Target, a BACON domain-containing protein from a Cyclobacteriaceae bacterium (possibly one domain of it): MKIHFFSETRFTRIVLTYMLIALASTFSRCSSGDEPTANKPRKVRYEITGNFSGTFTVVYTALTGGSRVENNVPIGWSMEMDYPASTLSISIGAQASTLGSPGQTAVIRIYVNEKQVKSSQGIAGSLGEIVIPTIAYSF
Starting binder, a 68-residue minibinder: DDENSAEGKRRRLQKLINFFLKTYDEKGGDFEAAREAVLKRMEEEGVPEEVREAMMRYMEKYRPLMNQ

Predicted complex (target, then binder):
């Protein structure tokens, strides 16, 4: 009587093969831990907040290089951009398109990967004019 | 509506800002051309010193960004 009930042997080889593949897959993902130490690069958000009653001309770094100008931007404006790796630094500034009232304020903020990295405040002058000083961030 | 009142000065400054931004756009983003047009207009119309100085500061603070 020959022992040909070793169909379990083929099953054991298959299980061993899957375990080796699974271990290799798990090891590769663990060895790729470099990604957890870096935030997603280049996700930038700009925002303008405050009580300024006028509107702004906003100038900020374009995705393709140079600057982009937006006119008549209100308080509460925000914009999110994903800058390419070729962009080494960014900047944003704003100035009144429409005057507000003396003593009113506004703040521009730069967020990189959801973290505030820069801010700048302007205070409206005696004529309701406001300039929010340009701020910059190097990646 | 006294030109030397706070409201008269604000109205004049607003008109100069509107003129600057319009000229800048019409000139294809030529900051220096828009600036020179504003200087000429202020000279011709005669504006209160406070208005002129505020308008000069307005234009100079955007110079690096407006010239792109």
């Amino acid at each position: 009587m020959k022992i040909h009930f070793f169909s379990e042997t083929r099953f054991t080889r298959i299980v061993l093969t899957y375990m080796l593949i699974a271990l290799a897959s798990t090891f590769s993902r663990c060895s790729s831990g470099d990604e957890p130490t870096a935030n997603k690069p280049r996700k930038v958000r700009y925002e303008i907040t405050g009580n300024f009653s006028g509107t702004f001309t906003v100038v900020y770094t374009a995705l393709t290089g140079g600057s982009r100008v937006e006119n008549n931007v209100p308080i509460g404006w925000s914009m999110e951009m994903d800058y390419p790796a070729s962009t080494l630094s960014i900047s944003i500034g704003a100035q009144a398109s429409t005057l507000g009232s003396p003593g009113q304020t506004a703040v521009i903020r730069i967020y990189v990967n959801e973290k505030q990295v820069k801010s700048s405040q302007g205070i409206a002058g005696s004529l309701g004019e406001i300039v929010i000083p340009t701020i910059a961030y190097s990646f | 509506d006294d030109e030397n009142s706070a409201e008269g000065k604000r109205r004049r400054l607003q008109k100069l800002i509107n003129f600057f931004l319009k000229t800048y756009d019409e000139k294809g983003g030529d900051f220096e051309a828009a600036r020179e047009a504003v200087l000429k207009r202020m000279e011709e119309e005669g504006v209160p010193e406070e208005v002129r100085e505020a308008m000069m500061r307005y234009m100079e603070k955007y110079r690096p960004l407006m010239n792109q």

The binder lies against a mostly β-strand surface of the target. Helix 1 of the binder runs past target residues S97, L99 and L127, with K9, R10 and L13 near the two leucines and Q14 hydrogen-bonding to the backbone of S97 and L99. Helix 3 covers the rest: E50 hydrogen-bonds to target S126, R57 forms a salt bridge with E129, Y58 and Y62 sit on Q95, K61 touches V131, and L65 rests against V59 and T134. So the site offers greasy patches, exposed strand backbone and one useful negative charge, E129.

Every structure and binding effect below is computed, not measured. Each variant is compared with the working design, meaning the best sequence so far, and its mutations are kept only if it is predicted to do better.

The first variant carries K9S and L13P in helix 1 and Y62Q in helix 3. Relative to the working design, the trio seems to disfavor complex formation with the target, and by a large predicted margin, so none of it is kept. K9 had touched target L127, L13 had covered L99 and L127, and Y62 had covered Q95; the variant has no reliably predicted placement on the target. Proline tends to break helices, so L13P is a plausible culprit, but the three mutations aren't separated.

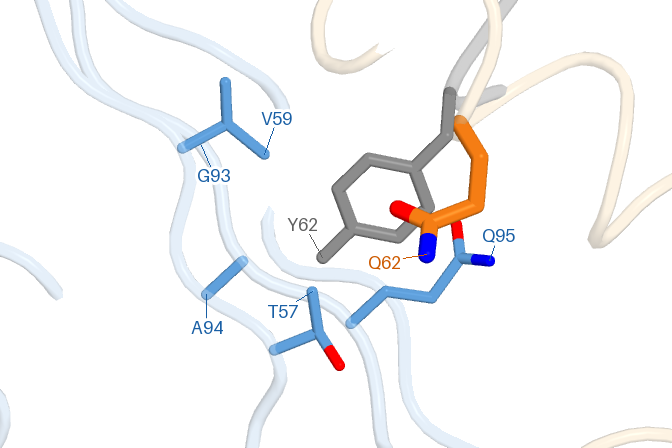
Y62Q laid onto the earlier design's pose, with the old side chain in gray, the new one in orange and target residues T57, V59, G93, A94 and Q95 in blue. In every panel, a dashed line is a polar contact in that particular model; a bond that most other predictions lack is treated as absent in the text.

The next variant combines L13M in helix 1 with A54K and Y62W in helix 3. Its predicted effect on binding is favorable, and all three mutations enter the working design. M13 keeps the old contacts with target L99 and L127. K54, replacing an alanine that hardly reached the target, now touches L127 and forms a salt bridge with E129, while R57 loses its own bridge to that residue. W62 extends from Q95 alone to T57, V59, A94 and Q95. The larger aromatic surface probably helps, though the binder also shifts and the gain can't be assigned to one mutation.

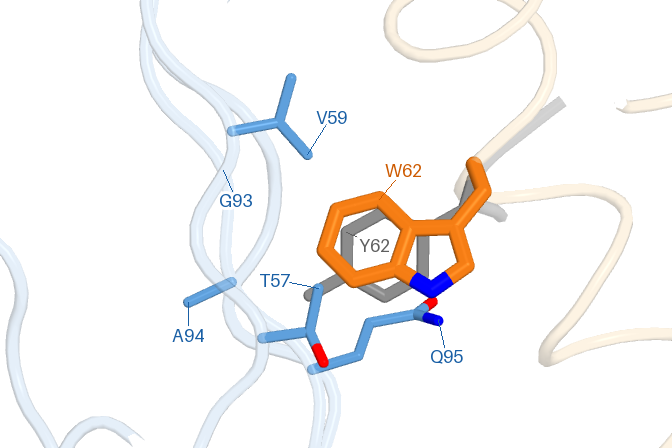
Y62W beside target residues T57, V59, G93, A94 and Q95.

K61N, in helix 3, is tested by itself. Computed for K61N: much tighter binding to the target, so N61 joins the working design. K61 had only rested against target V131; N61 touches both V131 and Q95. The pose moves again, and L21 of helix 1 picks up a contact with target T57. A shorter, uncharged polar side chain may simply suit this neutral spot better than lysine, but the contacts listed don't fully account for so large an effect.

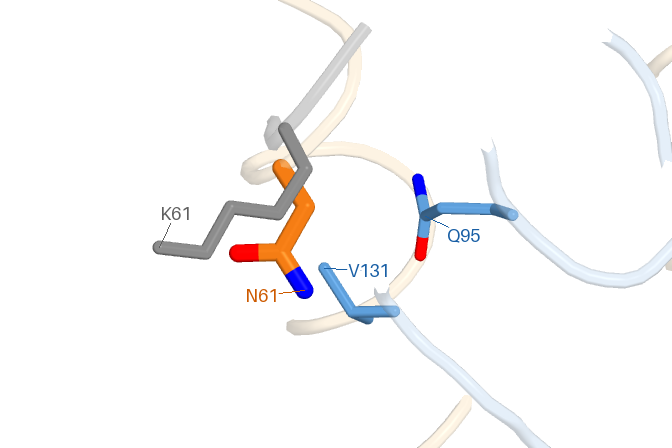
K61N beside target residues Q95 and V131.

Now A6M and Q14Y in helix 1, together with W62E in helix 3. The sequence containing them is predicted to bind the target far more loosely, and the working design stays as it was. A6 had hardly met target L127. Q14 had hydrogen-bonded to the backbone of S97 and L99, and W62 had covered T57, V59, A94 and Q95. No dependable placement is predicted for the variant. Trading a broad aromatic for a charged glutamate on a largely uncharged patch is a likely problem, but Q14Y could contribute too.

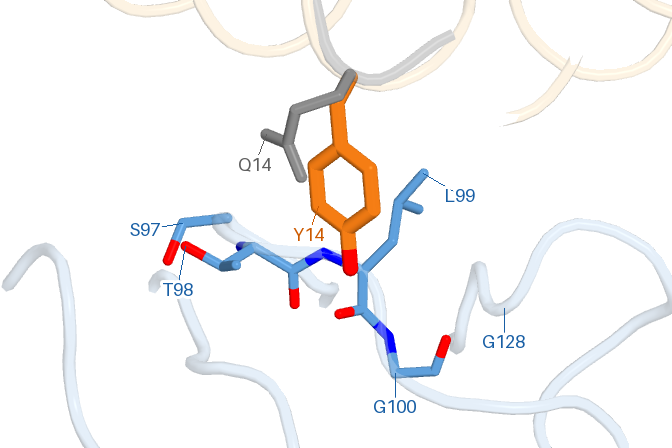
Q14Y laid onto the earlier design's pose, with target residues S97, T98, L99, G100 and G128.

Two helix 3 mutations come next, Y58F and P64V. Effect on affinity, as predicted: beneficial, so both are carried forward. F58 keeps its contact with target Q95 and its backbone hydrogen bond there, but loses the side-chain hydrogen bond that Y58 made to the backbone of A96. Position 64 has no steady target contact before or after. Elsewhere, L65 gains A94, M66 gains V69 and Q68 gains a hydrogen bond to the backbone of V59, while R10 loses its hydrogen bond to G100 and L21 loses T57 and S97. The contacts don't say which mutation matters; the gains near the end of helix 3 may outweigh the losses.

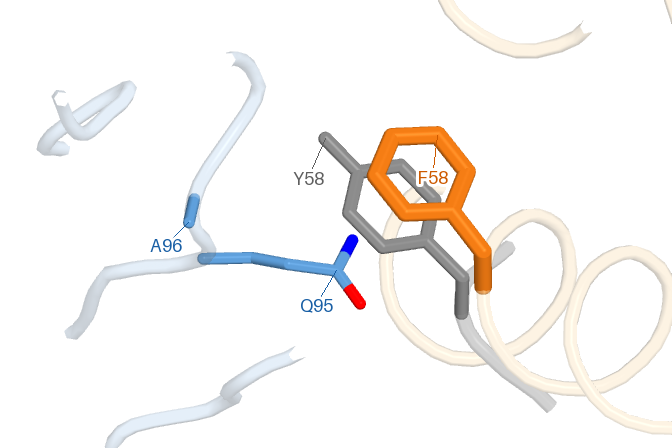
Y58F beside target residues Q95 and A96.

This variant has Q14F and I17T in helix 1 and Q68N in the loop after helix 3. The trio in the binder, when compared with the working design, produces much looser predicted binding, and is dropped. F14 can't replace the hydrogen bonds Q14 made to the backbone of target S97 and L99, and it hardly meets L99. T17 loses most of the contact I17 had with S97 and L99. N68 keeps T134 but gives up the hydrogen bonds Q68 made with V59, S67 and T134. R10 does regain its bond to G100. Losing polar side-chain bonding at 14 and greasy surface at 17 plausibly hurts, but the shares are unknown.

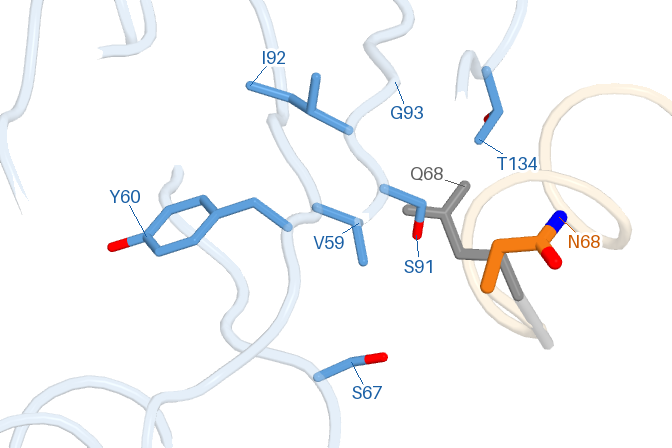
Q68N beside target residues V59, Y60, S67, S91, I92, G93 and T134.

R10H and I17N, both in helix 1, are tried together. Relative to the working design, they seem to leave complex formation with the target about unaffected in the prediction, so they aren't adopted. R10 had rested on target L99 and L127; H10 keeps L99 and hydrogen-bonds to the backbone of L127. I17 had covered S97 and L99; N17 hydrogen-bonds to the backbone of S97 instead. The new polar contacts may make up for the lost greasy ones.

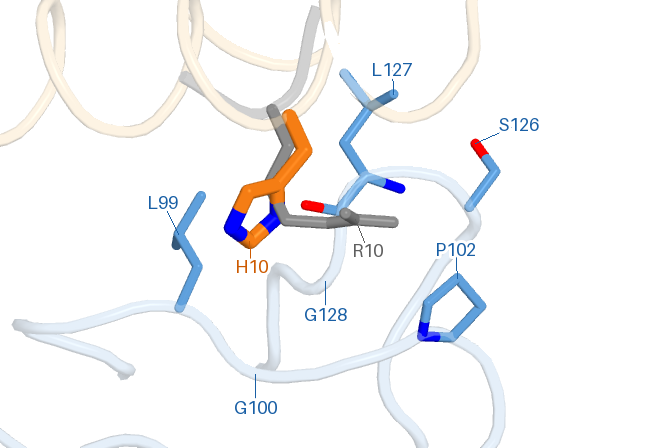
R10H beside target residues L99, G100, P102, S126, L127 and G128.

Q68R changes only the loop residue near the binder's end. Its predicted effect on binding is essentially null, and Q68 stays. Q68 had bonded to target V59, S67 and T134. R68 keeps the hydrogen bond to the backbone of V59, adds bonds to S91 and touches I92, but loses those to S67 and T134. One set of polar contacts seems to replace another, and the added charge finds no acidic partner.

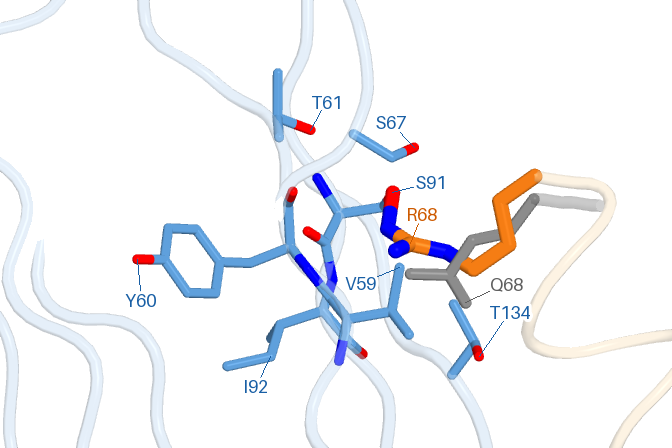
Q68R beside target residues V59, Y60, T61, S67, S91, I92 and T134.

K54P swaps the helix 3 lysine for proline. Computed for K54P: about unaltered binding to the target, so K54 is retained. K54 had touched L127 and E129 and formed a salt bridge with E129; P54 touches only L127. K9 and E50 also lose their contacts here, yet R57 regains the salt bridge with E129 and R10 its hydrogen bond to G100. Another positive side chain taking over at E129 probably offsets part of the loss.

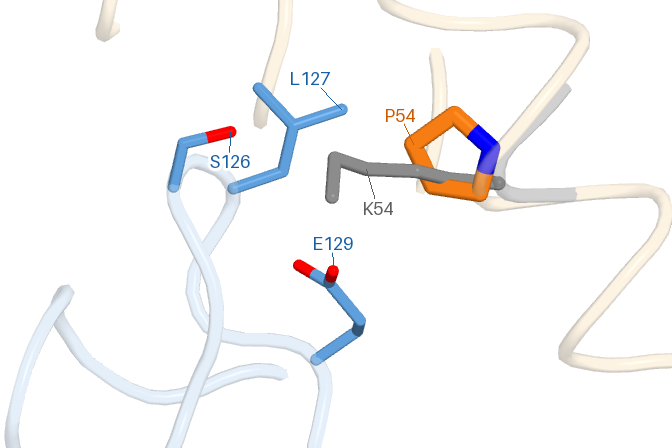
K54P beside target residues S126, L127 and E129.

R10W in helix 1 is paired with M66N near the end of helix 3. The sequence containing both is predicted to bind the target with roughly unchanged tightness, and neither is kept. W10 still covers target L99 and hydrogen-bonds to the backbone of G100, but leaves L127. N66 hardly reaches V59 and V69, which M66 had covered, and Q68 loses some contacts too. Tryptophan's large surface may balance the smaller, more polar N66, though the pair hides any individual effects.

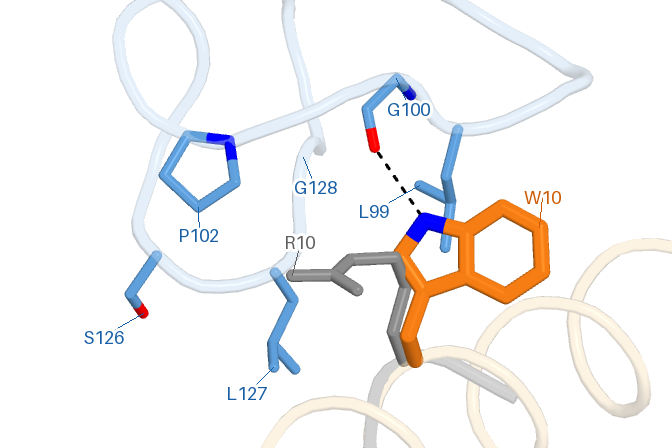
R10W beside target residues L99, G100, P102, S126, L127 and G128.

In helix 3, E50A is combined with K54R. Effect on affinity, as predicted: essentially none expected, so the working design is unchanged. A50 loses the hydrogen bond E50 made to target S126 and nearly all contact with L127. R54 keeps the salt bridge with E129 and the contact with L127, and adds a hydrogen bond to S126. Arginine preserves the positive charge and appears to cover for the missing glutamate.

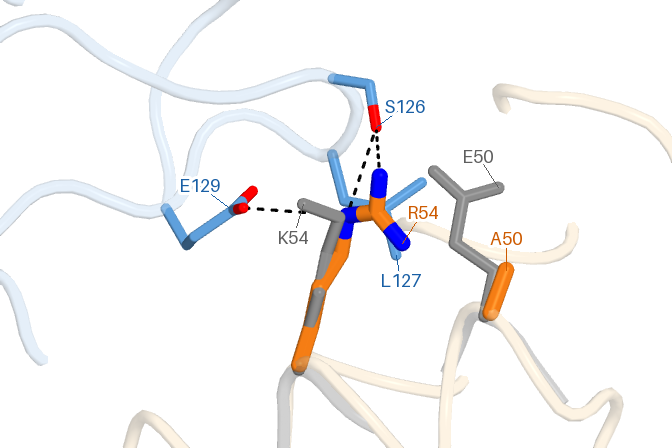
K54R and E50A beside target residues S126, L127 and E129.

Q68V is another single mutation in the end loop. Q68V in the binder, when compared with the working design, produces about equivalent predicted binding, and isn't adopted. V68 has no steady contact with the target, so all of Q68's hydrogen bonds disappear, and M66 loses V59 as well. Those bonds probably contribute little here, perhaps because they lie at the end of the chain.

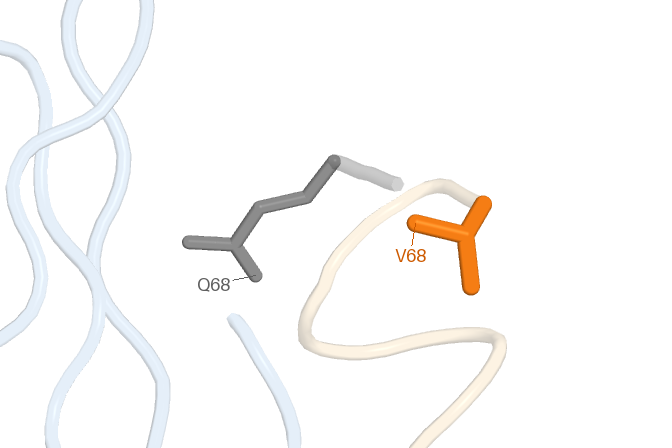
Q68V, with the old binder laid onto the new pose and no target residue close enough to be drawn.

Three mutations follow: R10I and L21S in helix 1, and F58E in helix 3. Relative to the working design, they seem to strongly disfavor complex formation with the target in the prediction, and are rejected. R10 had covered target L99 and L127, L21 had only grazed S97, and F58 had covered Q95. The variant has no trustworthy predicted placement. Replacing an aromatic with a negative charge at 58 is a reasonable suspect, but this variant alone can't prove it.

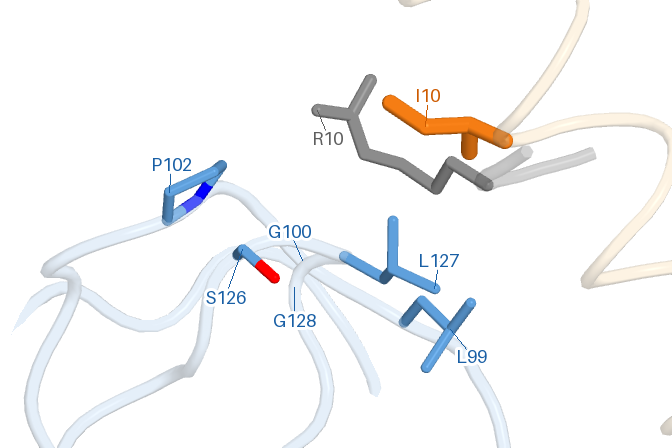
R10I laid onto the earlier design's pose, with target residues L99, G100, P102, S126, L127 and G128.

E50M tests helix 3 position 50 alone. Its predicted effect on binding is close to null, and E50 remains. M50 still covers target L127 but can't hydrogen-bond to S126 as E50 did. Its greasy side chain probably compensates against the leucine.

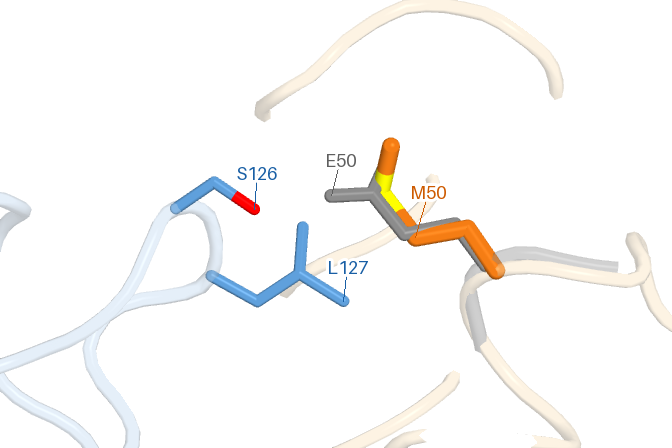
E50M beside target residues S126 and L127.

Q68H returns to the end loop. Computed for Q68H: about unaltered binding to the target, so Q68 stays. H68 hydrogen-bonds to target S91 and touches T134, giving up the bonds to V59 and S67. As a polar side chain it finds a different partner, which may be enough at this spot.

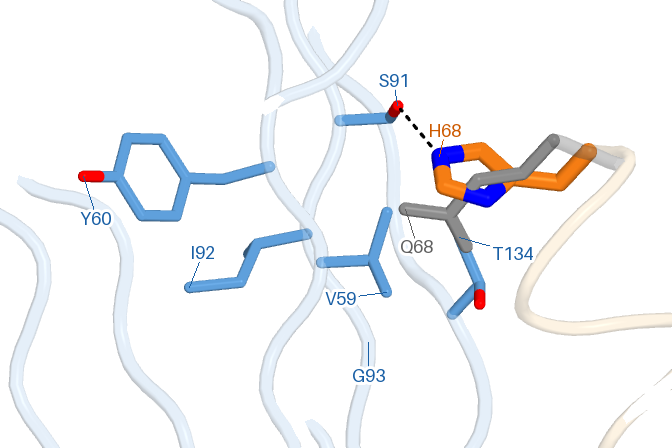
Q68H beside target residues V59, Y60, S91, I92, G93 and T134.

R10E reverses the charge at position 10 of helix 1. The sequence containing R10E is predicted to bind the target with much the same tightness, and R10 is kept. E10 still touches target L99 but loses L127. R10 had no salt bridge in the working design, which probably explains why the reversal costs so little.

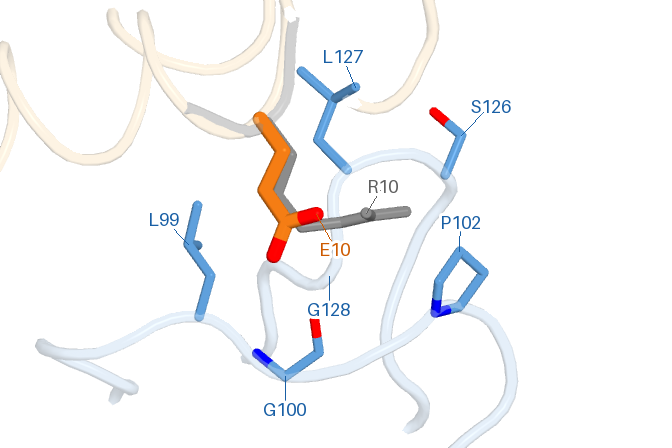
R10E beside target residues L99, G100, P102, S126, L127 and G128.

K54T removes the positive charge at helix 3 position 54. Effect on affinity, as predicted: little or none expected, so K54 stays. T54 still touches target L127 and E129, but the salt bridge with E129 is gone. N61 loses its hydrogen bond to Q95, while L21 gains S97. The retained contacts may soften the loss of the charge pair.

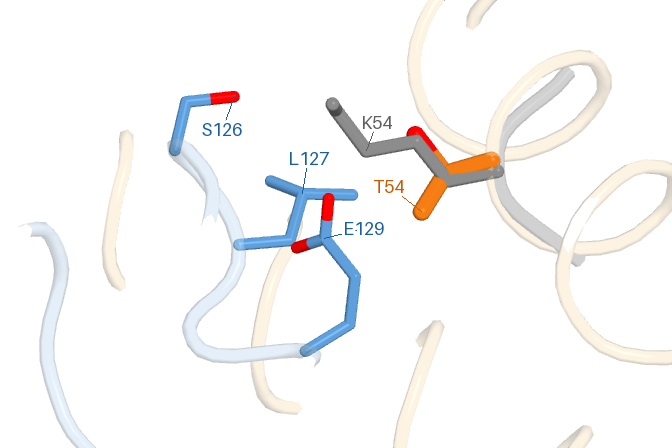
K54T beside target residues S126, L127 and E129.

R10I in helix 1 is paired with M66I in helix 3. The pair in the binder, when compared with the working design, produces about equivalent predicted binding, and isn't adopted. I10 keeps both target leucines, L99 and L127. I66 holds V69 but loses V59. Both new side chains are greasy and face greasy target residues, which probably limits the cost.

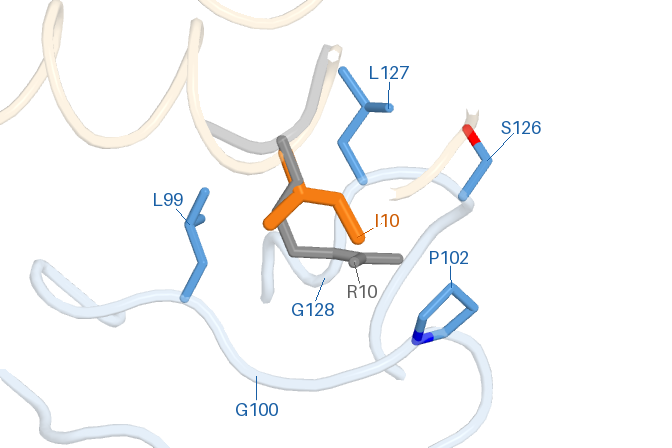
R10I beside target residues L99, G100, P102, S126, L127 and G128.

The best design overall therefore carries L13M, A54K, Y58F, K61N, Y62W and P64V, and is predicted to bind far more tightly than the start: DDENSAEGKRRRMQKLINFFLKTYDEKGGDFEAAREAVLKRMEEEGVPEEVREKMMRFMENWRVLMNQ

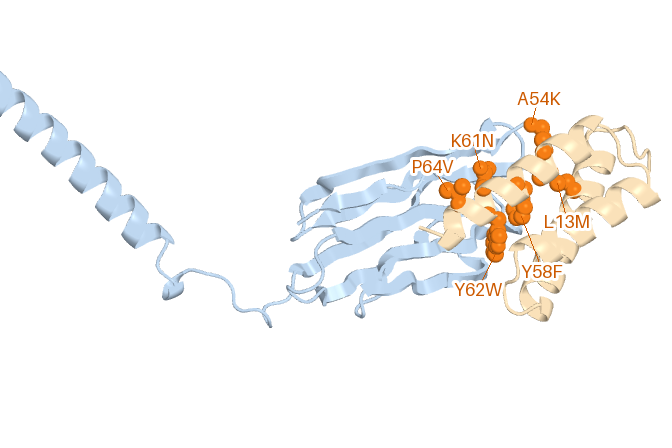
The whole final complex, with the target in pale blue, the binder in pale orange and the side chains that differ from the start as orange spheres.

What the predictions favor is a helix 3 with broad aromatic surface at 58 and 62, facing Q95 and the nearby strand residues, and a small neutral polar residue at 61. Asparagine at 61 is the best-supported choice, because it was tested alone. Glutamate at 58 or 62, and glutamine at 62, appear only in variants that fail badly, always with other mutations, so avoiding them is sensible but not proven.

On helix 1, the predictions favor a flexible greasy residue at 13 against L99 and L127, and glutamine at 14 to bond with the strand backbone. Proline at 13 and aromatics at 14 look risky, again only from combined variants. Position 17 can apparently trade isoleucine for asparagine, at least alongside R10H.

Other positions are forgiving. Position 10 accepts histidine, tryptophan, glutamate or isoleucine, some tested only in pairs; since R10I is tolerated with M66I, it is unlikely to explain the failure alongside L21S and F58E by itself. Positions 50, 54 and 68 also tolerate quite different side chains. A positive charge at 54 pairs well with E129, but losing it costs little in the prediction. New contacts at these spots shouldn't be expected to bring much; the aromatic and neutral polar core of helix 3 looks like the better place to spend effort.